# Mutating a minibinder against a PEGA domain protein

The target was a PEGA domain-containing protein from Acidobacteriota, possibly a single domain of it: MSAQQQPWSGLEIETSFFPLSFFLYLCTPTIVIDGVANRRPWGKHNFQLEPGMHNVKIFFHYLFMSTCGFNQMNIVVQPNCVHRIKYEMGIFMFSPGTIREVPPPYRFQ

The starting minibinder: QPPPTLEEVVKGSKLYIEYLKAMPLPMGKPSKEKAIKKLEELIEMGEKAKSEEEKERVKRLIMEKLLSVFIFIGYNEMLIAKGLKPKEEFNQ

Predicted structure:
């Protein structure tokens, strides 16, 4: 099947945790794109965005903890491209999760 | 991401116990030993669970205990980073 029949621009954001930290399944990460917060389960999520510069912040909450695993990055979204970002929370609560772009972006014809 | 099964939680918990034993964590030895003992008790309950209700309950208890240990270590890491003395016990 062709990947997409209607072109769009944006991000595929994957939030994950290191396997030893599997109990983080009990938490729900928040993905903030240009100040707009999106609560999403761990996993892959698509966000349609205008081409241009975007800021992505990722963290999760637990009980009285305000922001755990916080990290952020800027990314340039190209027209008719879906860029991929991977966030991974490690085994230390007060360390930032790692966040990176996973090249290459998917490009529509 | 699909929720972990009880089998996966039990297996992962045994690995987390090995991690606790092997690593120099900011967690006093009595607190570490108490946490390991509790986790081993919960794992045994999980291995013996028969009803789906009991399996789900034990799965949650194990994961909540692991998360409480994770928080205790993280809180002590924060205290150390601020130049403060880590706590010996932190029960939740």
């Amino acid at each position: 099947m062709s990947a997409q029949q209607q072109p769009w621009s944006g991000l595929e954001i994957e939030t994950s945790f290191f396997p030893l930290s599997f109990f983080l399944y009990l938490c729900t990460p928040t993905i903030v794109i240009d100040g707009v917060a999106n609560r999403r389960p761990w996993g892959k999520h698509n966000f349609q965005l205008e081409p241009g510069m975007h800021n992505v912040k990722i963290f999760f909450h637990y009980l009285f903890m305000s922001t755990c695993g916080f990290n952020q990055m800027n990314i340039v979204v190209q027209p008719n491209c879906v860029h991929r970002i991977k966030y991974e929370m490690g085994i230390f609560m007060f360390s930032p999760g790692t966040i990176r772009e996973v090249p290459p972006p998917y490009r529509f014809q | 991401q699909p929720p972990p099964t009880l089998e996966e939680v039990v297996k992962g918990s045994k690995l987390y116990i090995e991690y606790l034993k092997a690593m120099p964590l900011p967690m006093g030895k009595p607190s570490k030993e108490k946490a390991i003992k509790k986790l081993e008790e919960l794992i045994e309950m999980g291995e013996k669970a028969k009803s789906e209700e009991e399996k789900e309950r034990v799965k949650r208890l194990i994961m909540e205990k692991l998360l409480s240990v994770f928080i205790f270590i993280g809180y002590n890491e924060m205290l150390i980073a601020k130049g403060l003395k880590p706590k010996e016990e932190f029960n939740q």

Every structure and binding effect below was computed from a model of the complex, and none was measured.

## The binder's helices 1 and 3

Relative to the starting design, V9P with Y19Q and I71H was predicted to bind far worse. The model found no convincing complex. V9 had rested on the target's F22, Y19 on its L20 and I91, and I71 on its Y62 and M93. Proline can disrupt a helix and the other replacements were more polar, so any of them could have been responsible.

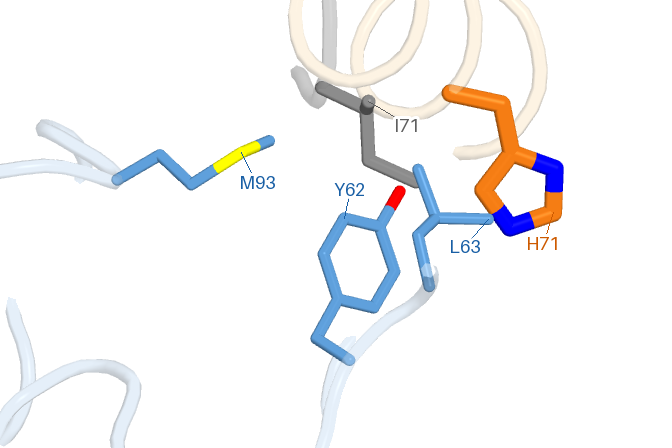
I71H beside the target's Y62, L63 and M93, with the old side chain in gray, the new one in orange and target residues in blue. Throughout, dashed lines are the polar contacts of just the one model drawn; some don't hold up in repeat predictions, and the text doesn't count them.

L15Y with L66M was likely a setback for predicted binding. Y15 packed against the target's L20, which L15 had only grazed, and M66 kept the leucine's contacts with target F22 and F23. However, the binder's Y19 lost L20 and its M63 lost F23, suggesting that the new side chains disturbed their neighbors. The starting design remained the current lead.

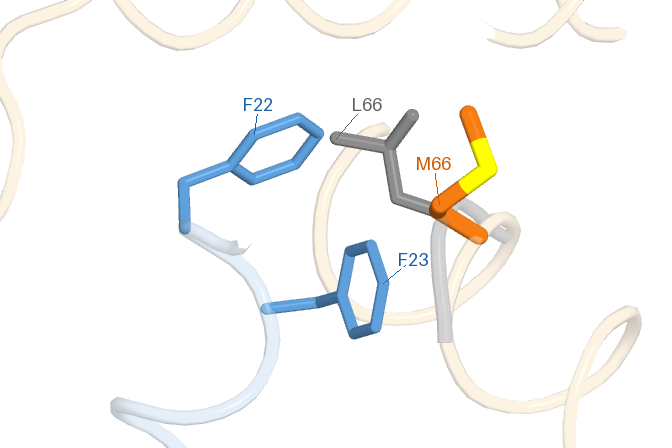
L66M with the target's F22 and F23.

According to the prediction, the Y16V and F70E variant bound far worse than the current lead. It could not be placed reliably. Y16 had covered the target's L20 and F23, while F70 had sat among its F23, L24, I91, F92 and M93. Burying a carboxylate there would be costly, and valine has little of tyrosine's reach.

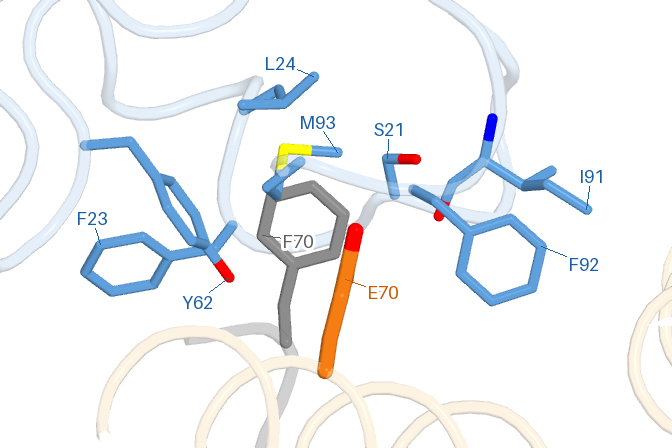
F70E among the target's F23, L24, I91, F92 and M93.

Predicted affinity dropped sharply after L66Y and L67V, with no dependable binding mode left. The binder's L66 had lain against target F22 and F23, and L67 against target F23, L26, C27 and Y62. Tyrosine may have crowded the first site, while the shorter, β-branched valine may have underfilled the second.

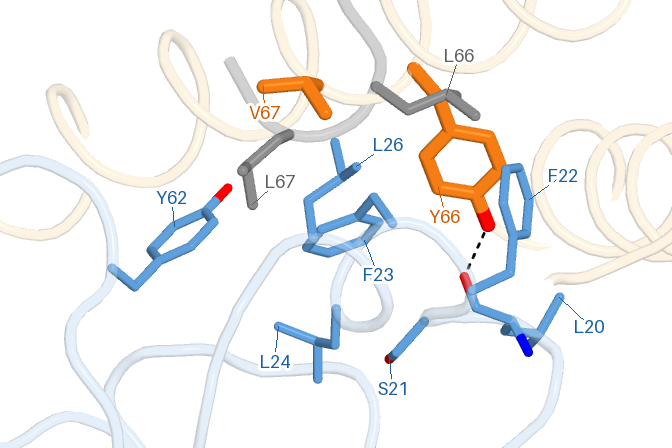
L66Y and L67V near the target's F22, F23, L26 and Y62.

Next came V9W with F70I, which tended to weaken modelled binding severely. No trustworthy pose emerged, even though both replacements were hydrophobic. Shape presumably mattered too: tryptophan might not fit where valine met the target's F22, and isoleucine lacks the flat ring that F70 had offered the pocket around target F23 and M93.

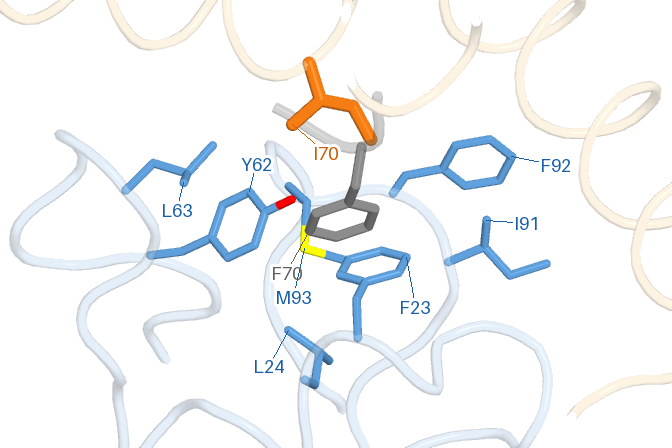
F70I with the target's F23, L24, I91, F92 and M93.

## The binder's N-terminus and nearby contacts

Compared with the current lead, Q1H with L66N was predicted to bind worse. The binder's Q1 had packed on the target's W42 and formed a backbone-to-backbone hydrogen bond with it. H1 touched W42 and G43 but lacked that bond. N66 still met target F22 and F23, though a polar amide is a poor partner for those rings, and the binder's M63 lost F23.

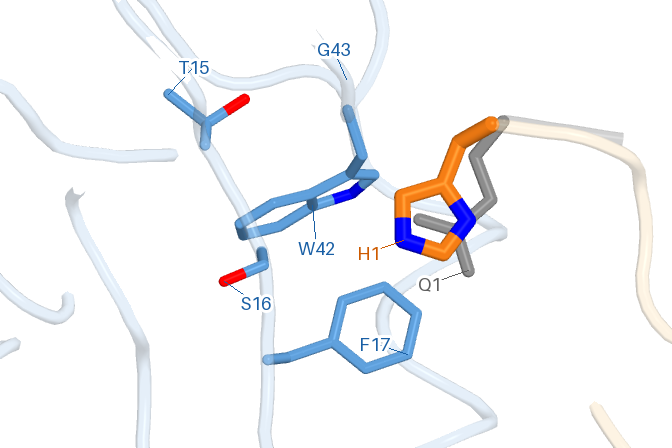
Q1H near the target's F17, W42 and G43.

Q1F with R60W was likely a wash for computed binding and was not kept. F1 spread across the target's S16, F17, W42 and G43, and W60 settled on target L26, which the arginine had hardly reached. The backbone hydrogen bond to W42 was absent, perhaps offsetting the added packing.

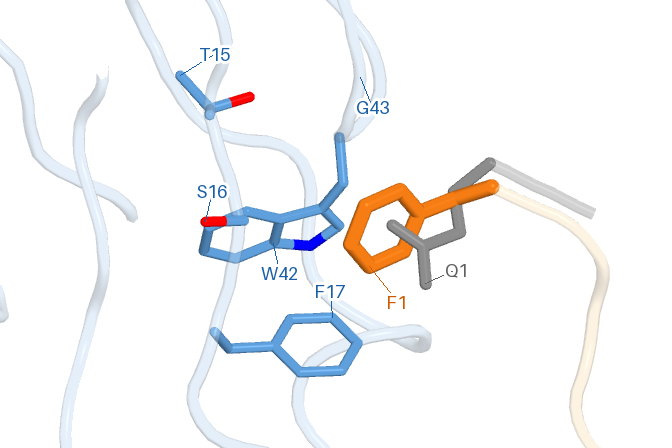
Q1F with the target's S16, F17, W42 and G43.

The P2M and Y16L variant was modelled as binding far worse than the current lead. It yielded no credible complex. P2 had only brushed the target's Y25, so losing the ring of Y16 over target L20 and F23 seemed the likelier cause, although removing a proline could also have loosened the binder's tail.

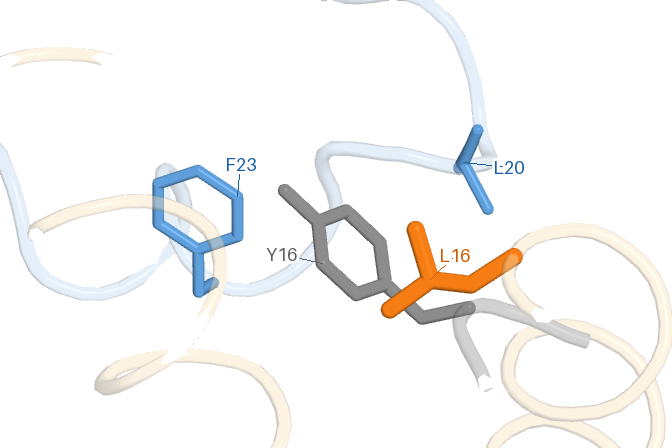
Y16L beside the target's L20 and F23.

Following Q1M and Y19F, predicted affinity increased, and this variant became the current lead. M1 lay against the target's F17 as well as W42. F19 kept the tyrosine's contacts with target L20 and I91 and added F92, although the binder's M63 lost target Y25. Both mutations removed polar groups next to greasy surfaces, a plausible benefit, but neither was tested alone.

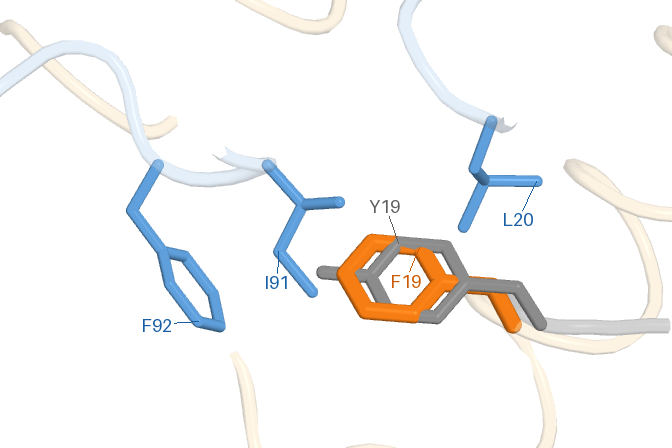
Y19F with the target's L20, I91 and F92.

## Helix 3 and the target's hydrophobic pocket

F70E combined with I71G tended to make computed binding much worse. The model could no longer dock the binder with confidence. Glutamate again put a charge where F70 had met nonpolar side chains, while glycine removed the side chain facing the target's Y62 and M93 and may have destabilized the helix.

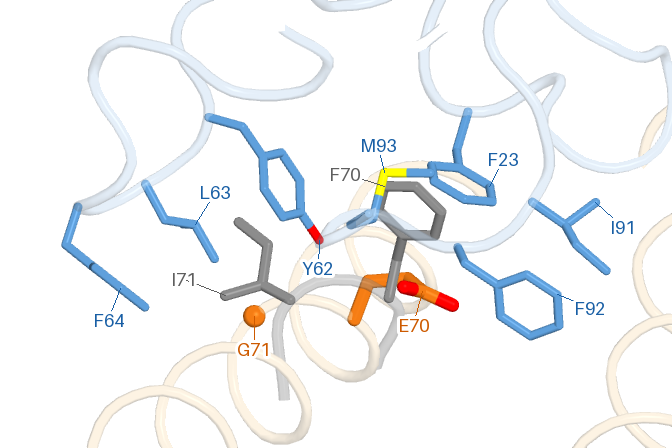
F70E and I71G near the target's F23, Y62, I91, F92 and M93.

Against the current lead, G12H with F70Q and E77M was expected to bind far worse. No reliable pose was found. G12 had only skimmed the target's L20 and F22, and E77 its F92 and F94. Glutamine, though uncharged, was probably too polar for the pocket that F70 had filled, but a histidine at position 12 could also have clashed.

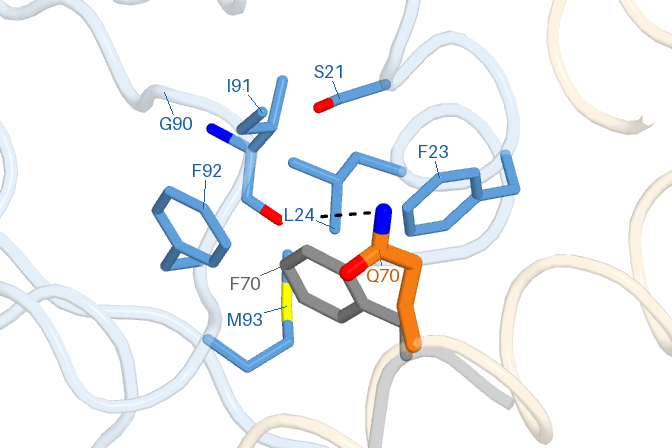
F70Q among the target's F23, L24, I91, F92 and M93.

L67K with F90Y was likely a major setback for modelled binding, leaving the binder's placement uncertain. Lysine brought a charge to where L67 had nestled among the target's F23, L26, C27 and Y62. Adding a hydroxyl to the binder's F90, which had touched target F64, looked like the milder change.

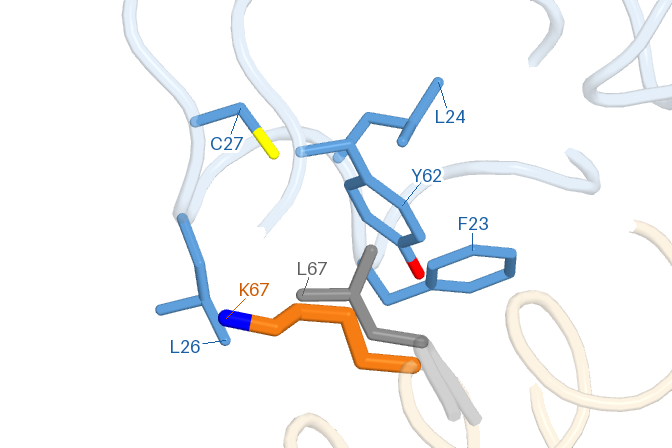
L67K with the target's F23, L26, C27 and Y62.

By the prediction, the F70W and I71A variant bound better than the current lead, and it took over that role. W70 kept the target's F23, L24 and M93, traded packing on I91 and F92 for F60 and Y62, and hydrogen-bonded to the backbone of I91. A71 still touched target Y62 and M93, while the binder's A81 lost target F94. Tryptophan offers both a broad ring and an NH donor, and the smaller neighbor may have made room for it.

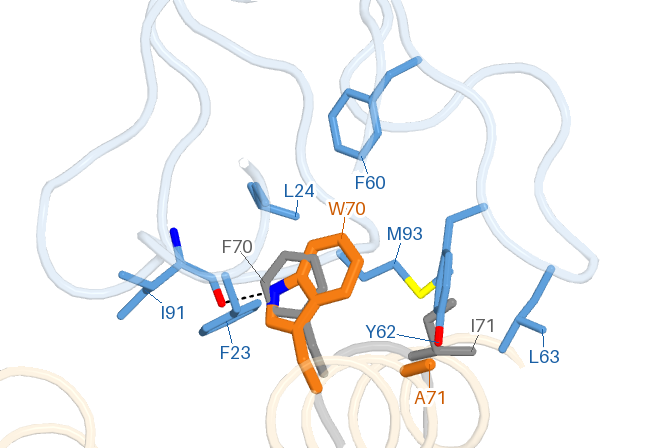
F70W and I71A with the target's F23, L24, F60, Y62, I91 and M93.

## In and around the helical contact face

Predicted affinity held about steady after S13A, V69I and F90L, so the current lead stayed. Like the serine before it, A13 only grazed the target's F22. Binder positions 69 and 90 had no consistent target contact before or after, which fitted the neutral result.

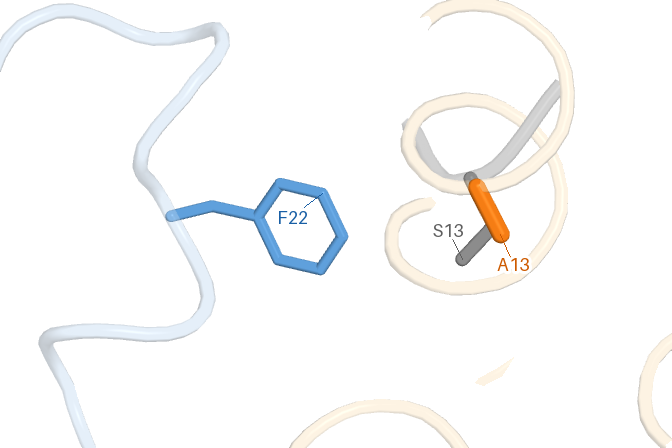
S13A near the target's F22.

Then came V10I, S13A and K65Y, which tended to improve modelled binding and were carried forward as the current lead. The contacts did not explain this: binder positions 10 and 65 made no lasting contact with the target, and A13 remained at the fringe of target F22. Since S13A had also appeared in the neutral variant, the other mutations may have helped, perhaps by steadying the binder's fold.

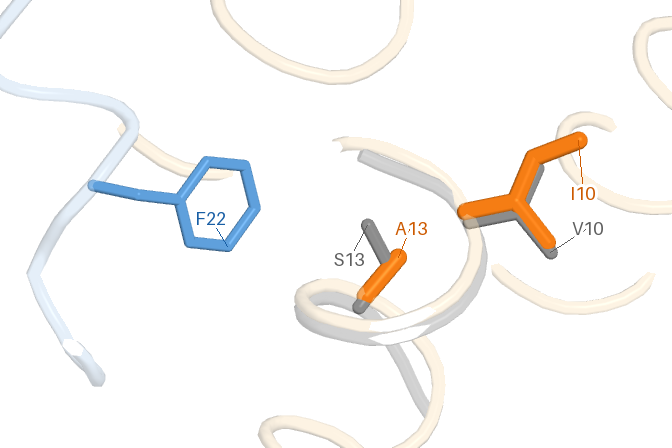
V10I and S13A, shown with the target's F22.

Relative to the current lead, Y16D with A71I and M78E was predicted to bind far worse. D16 kept the target's L20 but lost F23, and E78 placed a charge against target F94, where methionine had been. I71 still met target Y62 and M93, but the binder's W70 gave up L24, F60 and Y62 and packed on I91. That shift supported the idea that tryptophan needed a small neighbor, though the new charges could also explain the drop.

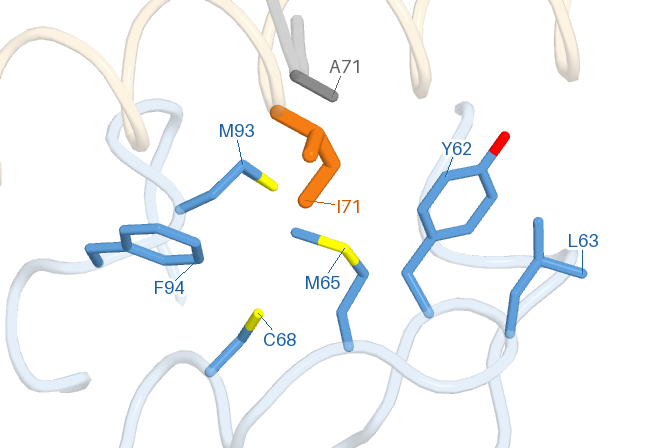
A71I near the target's Y62, L63 and M93.

P4E with A71S was likely a large step backward in computed binding. E4 lost the proline's contact with the target's Y25, the binder's P3 also left that ring, and M1 lost its backbone hydrogen bond to target W42. S71 kept the alanine's contacts with target Y62 and M93. A loosened tail was therefore the more visible explanation, although serine's hydroxyl may also have been unwelcome.

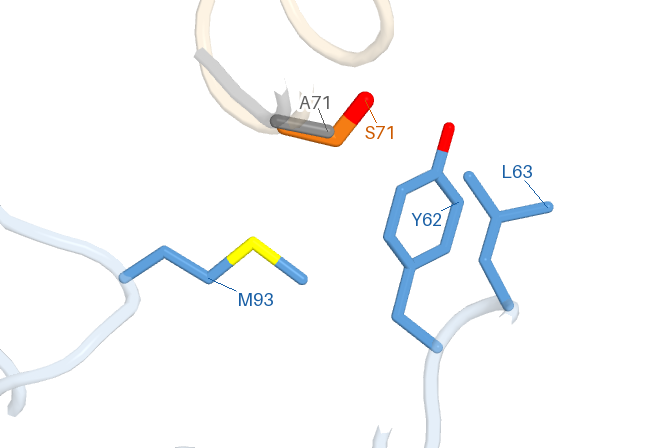
A71S with the target's Y62, L63 and M93.

The prediction put the L15F and Y16I variant far below the current lead in binding. Locally it looked promising: F15 packed more fully on the target's L20 than leucine had, I16 added target F22 to L20 and F23, and the binder's E64 reached target L26. Yet the binder's F19 lost I91 and F92, and W70 lost Y62. The new contacts apparently came at the expense of more valuable ones.

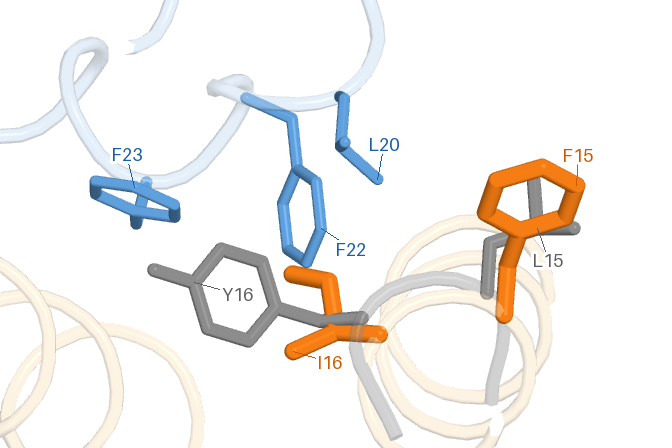
L15F and Y16I with the target's L20, F22 and F23.

## The whole interface

The best design carried Q1M, V10I, S13A, Y19F, K65Y, F70W and I71A. It was predicted to bind far better than the start, with a confidently modelled interface.

Its sequence: MPPPTLEEVIKGAKLYIEFLKAMPLPMGKPSKEKAIKKLEELIEMGEKAKSEEEKERVKRLIMEYLLSVWAFIGYNEMLIAKGLKPKEEFNQ

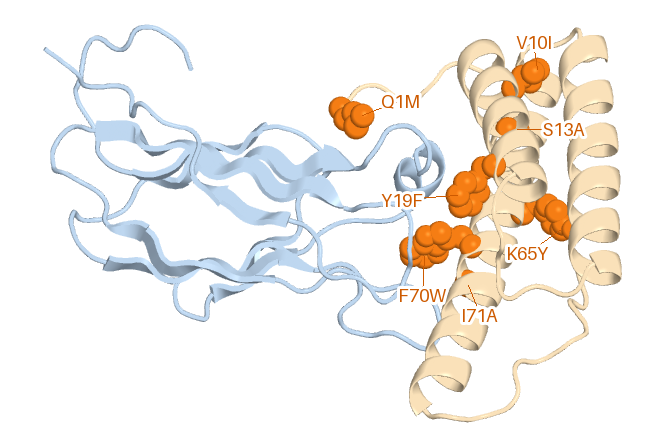
The final complex, with the target in pale blue, the binder in pale orange and side chains that differ from the start as orange spheres.

The predictions favored a hydrophobic binder face shaped to the target's F22–L26 helix and neighboring loops. At its center they favored W70, filling the pocket of target F23, L24, F60, Y62 and M93 and hydrogen-bonding to the I91 backbone, paired with a small, nonpolar A71. The binder's M63, L66 and L67 covered the target helix, and its Y75 and M78 met target F64 and F94.

On helix 1, the preferred residues were a compact V9 against target F22, an aromatic Y16 over L20 and F23, and F19 against L20, I91 and F92. In the tail, M1 held target F17 and W42 and kept the backbone hydrogen bond, while P3 and P4 rested on target Y25.

Because mutations always came in groups, individual preferences remained inferences. Still, the predictions argued against charged or polar side chains at binder positions 66, 67 and 70, against losing the ring at 16 or the proline at 4, and against extra bulk at 15, where added packing coincided with lost contacts elsewhere.